Biochemist: The target is a stress-response A/B barrel domain-containing protein from Mycobacteriaceae, and the binder is a nanobody.

Target sequence: MPFTHIVMFKWKDESFAGQPVADALQAVVATVDGVQSYVCGPDINFSPGSVDFAVVGTFDDRDSFVAYRDHPEHQRIINEMIVPNLDTRTVAQLES

Starting nanobody: QVQLQESGGGSVQAGGSLTLSCAASGYTDDDYIMGWFRQAPGKENEGVAAIVFYIGFTTYADSVKGRFTISRDNAKDTVYLRMNSLKPEDTAIYYCASKDLRNYFTVKFDYWGQGTQVTVSS

Where do they meet?

Structural biologist: The site spans the target's helical stretch from Q19 to T31, the strand from Q36 to P42, and a patch around H71, E73 and I77. The nanobody's CDR1 and CDR2 lie mainly against the helical surface, while CDR3 reaches toward the strand. Numbering is sequential along each chain, with no antibody scheme. The structures and binding outcomes are all predictions, with no affinity measurements behind them.

Biochemist: The first step is I33V, in CDR1. What does the isoleucine touch?

Structural biologist: It rests against the target's Q26 and A27. The replacement is predicted to diminish binding sharply. Valine only grazes A27, and the binder's T59 loses its hydrogen bond to target T31. One carbon shorter, it probably cannot fill the space against the helix. The starting sequence remains the working design.

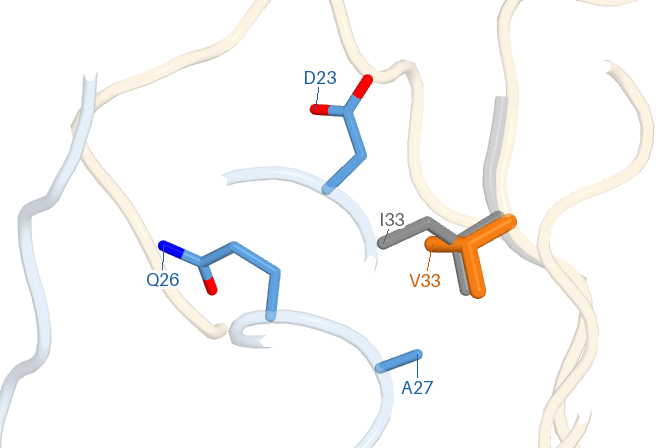
I33V near target D23, Q26 and A27, with the old side chain gray, the new one orange and target residues blue. Each close-up shows one of several predicted models, with close polar atoms joined by dashes; the description keeps to bonds found in a majority of the models.

Biochemist: What about K99V, in CDR3?

Structural biologist: The lysine just brushes target Q26. A large loss of binding is predicted, and the variant has no reliable docked arrangement. So faint a contact doesn't explain that, though the lysine may help shape the loop. K99 stays.

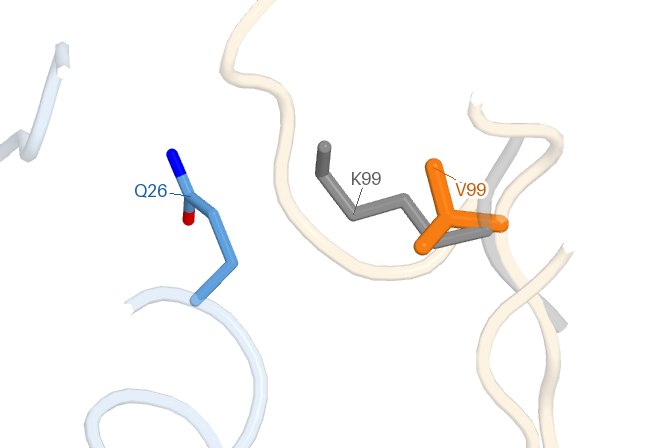
K99V beside target Q26.

Biochemist: Further along CDR3, what happens with Y104P?

Structural biologist: The tyrosine skims the target strand at Y38, V39 and C40. Predicted binding is essentially unchanged. Proline makes similarly light contact with target Q26, Y38 and V39, which suggests the aromatic ring contributes little. The working design keeps tyrosine.

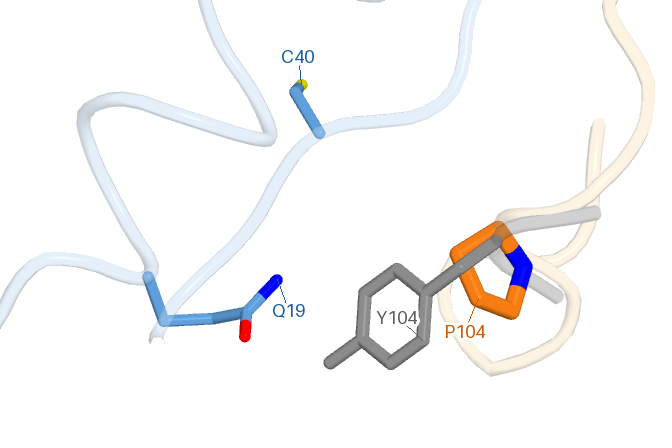
Y104P with target Q19 and C40.

Biochemist: And Y54N, in CDR2?

Structural biologist: This tyrosine lies against target P20 and D23 and hydrogen-bonds to D23. The replacement is predicted to diminish binding. Asparagine leaves P20 and only brushes D23. It can form hydrogen bonds, but it probably lacks the reach to make this one, and it has no ring to cover the proline. Y54 is retained.

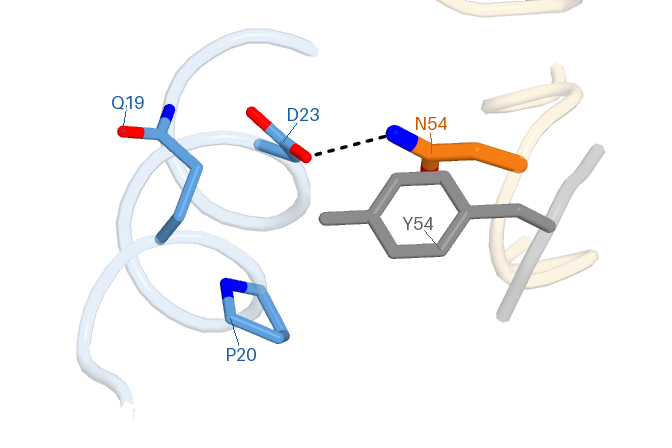
Y54N with target Q19, P20 and D23.

Biochemist: Back at position 104, how does Y104R fare?

Structural biologist: Again it replaces the tyrosine that skims target Y38, V39 and C40. Arginine is predicted to boost binding. Its contacts with target Q19, Q26, Y38 and V39 are light and don't settle why, but a long, flexible hydrogen-bond donor may suit this partly polar edge. R104 enters the working design.

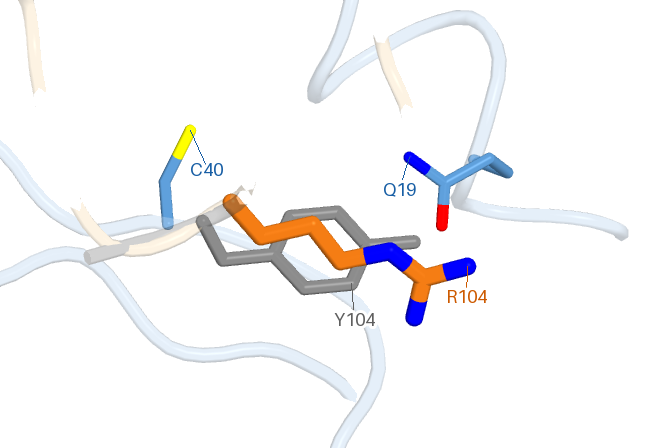
Y104R with target Q19 and C40.

Biochemist: What does T59M change, in CDR2?

Structural biologist: The threonine sits against target A27, V28 and E73, and hydrogen-bonds to T31. The prediction is diminished binding. Methionine touches the same residues but loses the hydrogen bond, and the binder's A50 comes away from target A27. Contacts appear elsewhere, including binder F57 with target M81, but apparently cannot make up for the small side chain and its hydroxyl. T59 stays.

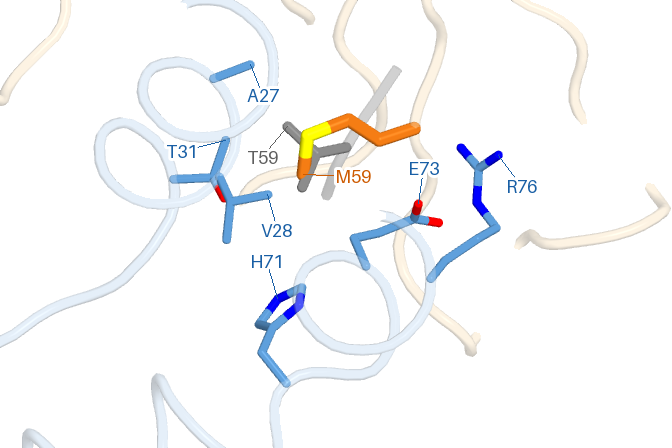
T59M among target A27, V28, T31, H71, E73 and R76.

Biochemist: Staying in CDR2, what about V52F?

Structural biologist: The valine nestles against target D23. Phenylalanine is predicted to diminish binding greatly, and no trustworthy model of the complex emerges. The ring may be too bulky this close to the helix, though there are no dependable contacts to confirm it. We keep valine.

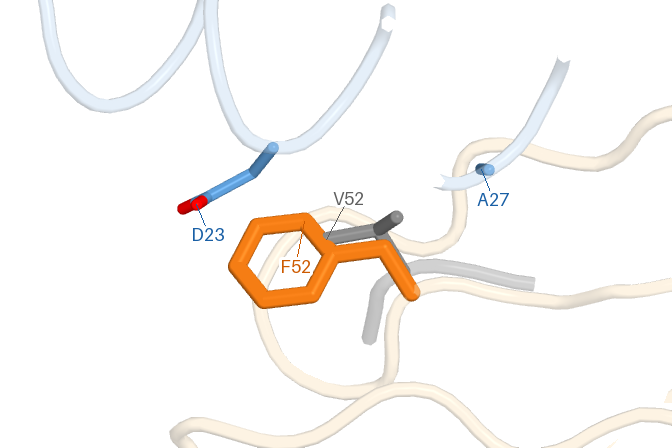
V52F near target D23 and A27.

Biochemist: How about L101E, in CDR3?

Structural biologist: The leucine also leans on target D23. Predicted binding holds about level. Glutamate makes no persistent contact with the target and may simply turn toward solvent, away from the like charge. The leucine's contact seems dispensable, but with nothing gained, L101 remains.

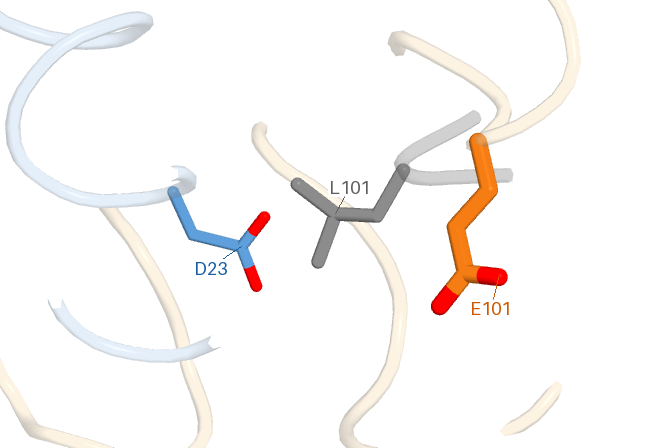
L101E beside target D23.

Biochemist: In CDR1 again, what does I33L do?

Structural biologist: It replaces the isoleucine resting on target Q26 and A27. A boost in binding is predicted. Leucine keeps both contacts, and the binder's I55 regains a contact with target A24 that lapsed when R104 came in. Leucine has the same size as isoleucine but branches farther from the backbone, which probably fits the helix better. The working design now carries L33 and R104.

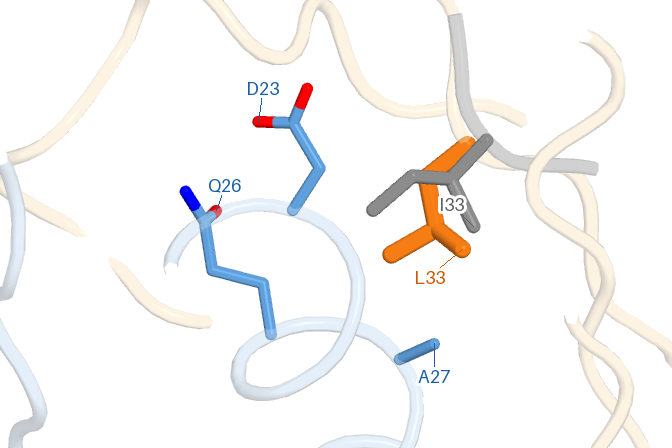
I33L with target D23, Q26 and A27.

Biochemist: What happens with T59L?

Structural biologist: The threonine is still against target A27, V28 and E73, bonded to T31. This replacement is predicted to diminish binding severely. Leucine keeps the first contacts but cannot form the hydrogen bond. The binder's L33 also loses target Q26, and its A50 loses A27, although V107 picks up target V29 and V35. The extra bulk seems to shift the nanobody on the helix. Threonine is kept.

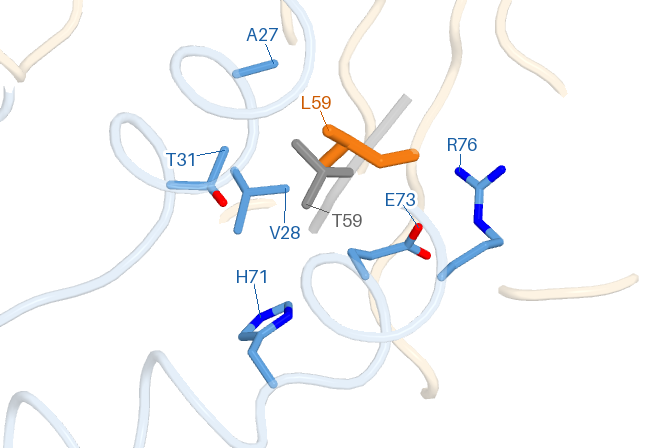
T59L among target A27, V28, T31, H71, E73 and R76.

Biochemist: And R104W?

Structural biologist: In the current working design, the arginine hydrogen-bonds to target Q19. Tryptophan is predicted to diminish binding. It settles against target V39 and gives up that bond. Since tyrosine and proline also fall short of arginine, polar reach seems more valuable here than nonpolar surface. R104 stays.

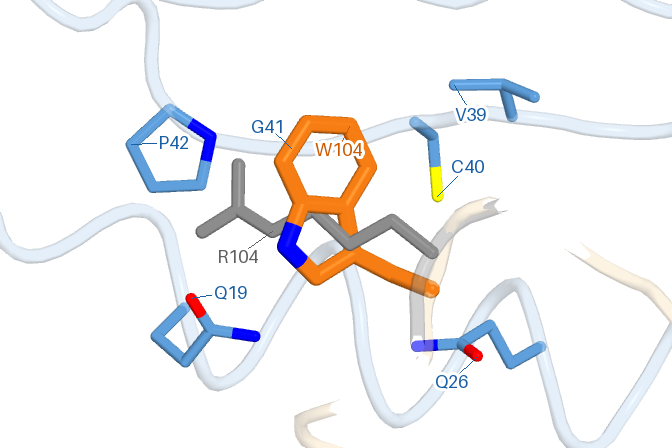
R104W with target Q19, Q26, V39, C40, G41 and P42.

Biochemist: What about its CDR3 neighbor, with N103L?

Structural biologist: The asparagine has only a glancing contact with target Q26. Diminished binding is the prediction, and leucine finds no lasting partner on the target. The contacts say little about why; asparagine may support the loop's turn or tolerate solvent better. We retain N103.

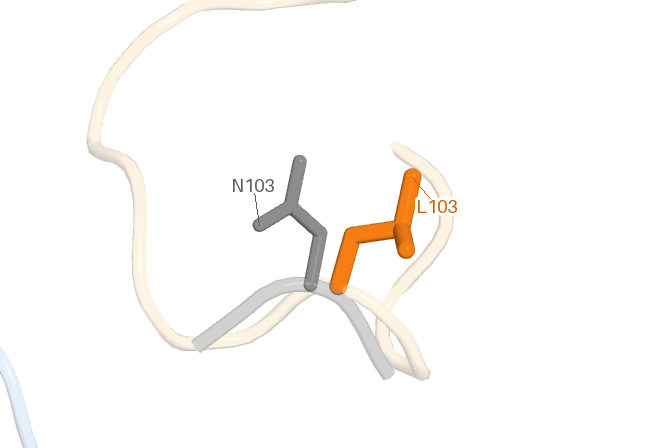
N103L, with no target residue close enough to be drawn.

Biochemist: How does V107I go, also in CDR3?

Structural biologist: The valine lies on the target strand at S37 and Y38. Isoleucine is predicted to boost binding. It keeps Y38 and exchanges S37 for V35, so the extra carbon probably gives it a better nonpolar partner. I107 joins L33 and R104 in the working design.

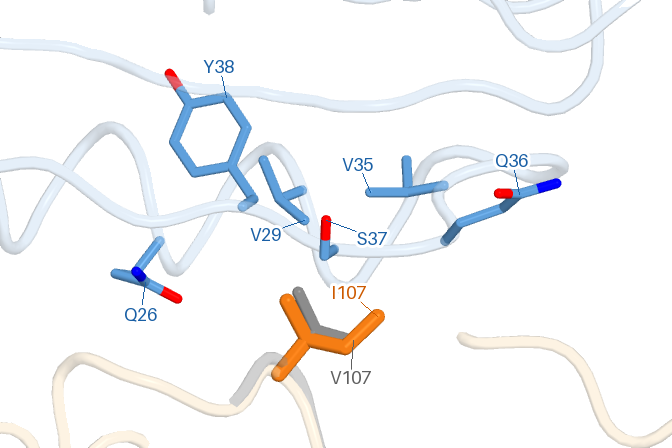
V107I with target Q26, V29, V35, Q36, S37 and Y38.

Biochemist: What does L33R do?

Structural biologist: It removes the leucine seated against target Q26 and A27. Predicted binding drops steeply. Arginine still touches both, but the binder's A50 loses target A27, F57 loses E73, and I107 loses V35. A long, charged side chain is probably hard to accommodate here without disturbing its surroundings. L33 stays.

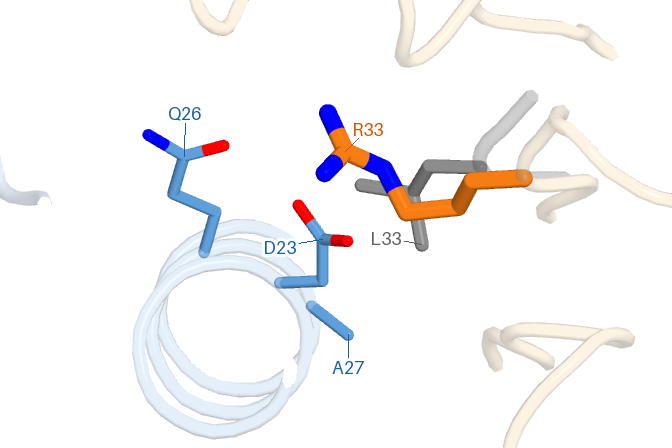
L33R with target D23, Q26 and A27.

Biochemist: And A50L, in CDR2?

Structural biologist: The alanine's methyl group meets target A27. The replacement is predicted to diminish binding. Leucine contacts target A30 instead, while the binder's L33 loses Q26 and its I55 loses A24. Despite new contacts with target R76 and S37, the larger side chain likely wedges the binder away from its close fit on the helix. Alanine remains.

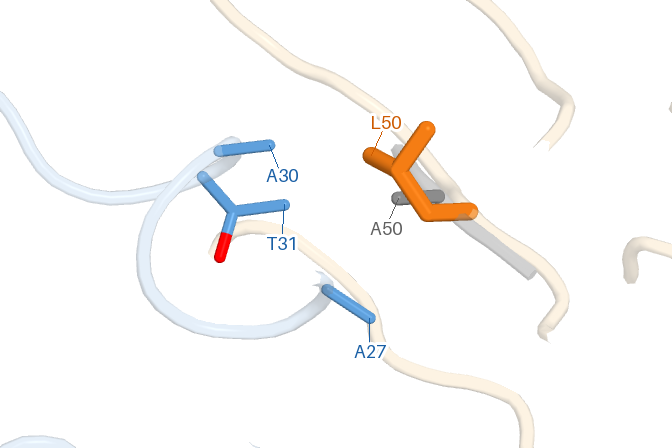
A50L near target A27, A30 and T31.

Biochemist: What about T59L now that the working design has I107?

Structural biologist: The threonine still touches target A27, V28 and E73 and bonds to T31. Once more, leucine is predicted to diminish binding greatly. The hydrogen bond goes, as do the contacts of binder L33 with Q26 and binder A50 with A27. The binder's T58 gains a backbone hydrogen bond to target R76, as in the other position 59 variants, but that apparently doesn't compensate. T59 is retained.

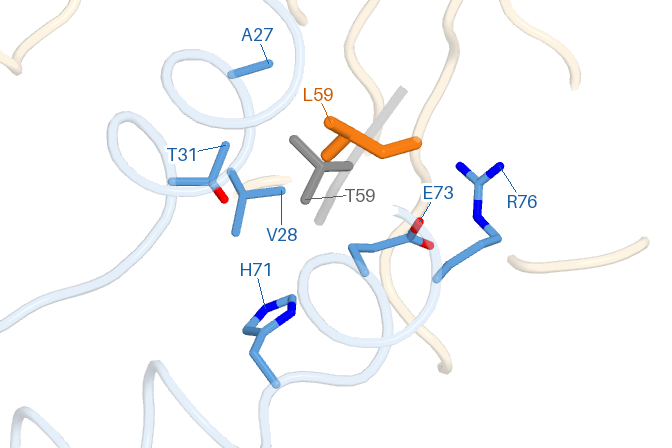
T59L among target A27, V28, T31, H71, E73 and R76.

Biochemist: Which design comes out best overall?

Structural biologist: The one carrying I33L, Y104R and V107I. Together they are predicted to boost binding greatly over the start, and the interface is modelled with confidence. Here the binder's R104 hydrogen-bonds to the backbone of target P42 rather than to Q19, so its exact partner is uncertain.

Final nanobody: QVQLQESGGGSVQAGGSLTLSCAASGYTDDDYLMGWFRQAPGKENEGVAAIVFYIGFTTYADSVKGRFTISRDNAKDTVYLRMNSLKPEDTAIYYCASKDLRNRFTIKFDYWGQGTQVTVSS

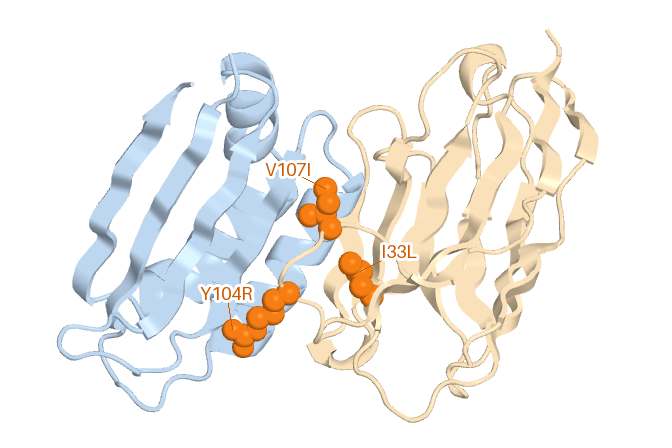
The whole final complex, with the target pale blue, the binder pale orange and the side chains changed by I33L, Y104R and V107I as orange spheres.

Biochemist: So what does this target want from a binder?

Structural biologist: The predictions favor a close fit along the target helix from P20 to T31. On the binder, that means leucine at 33 against Q26 and A27, with small residues at 50 and 52. It also means keeping hydrogen bonds from Y54 to target D23 and from T59 to target T31. The binder's I55, F57 and F109 add nonpolar contact, though no replacement tests them.

Toward the target strand, the predictions favor isoleucine at binder position 107, against V35 and Y38, and arginine at 104, within reach of polar partners. Position 101 tolerates glutamate, whereas K99 and N103 are best kept despite their faint contacts. The things to avoid are added bulk at 50, 52 or 59, a shorter or charged side chain at 33, and trading the hydrogen bonds at 59 or 104 for nonpolar surface.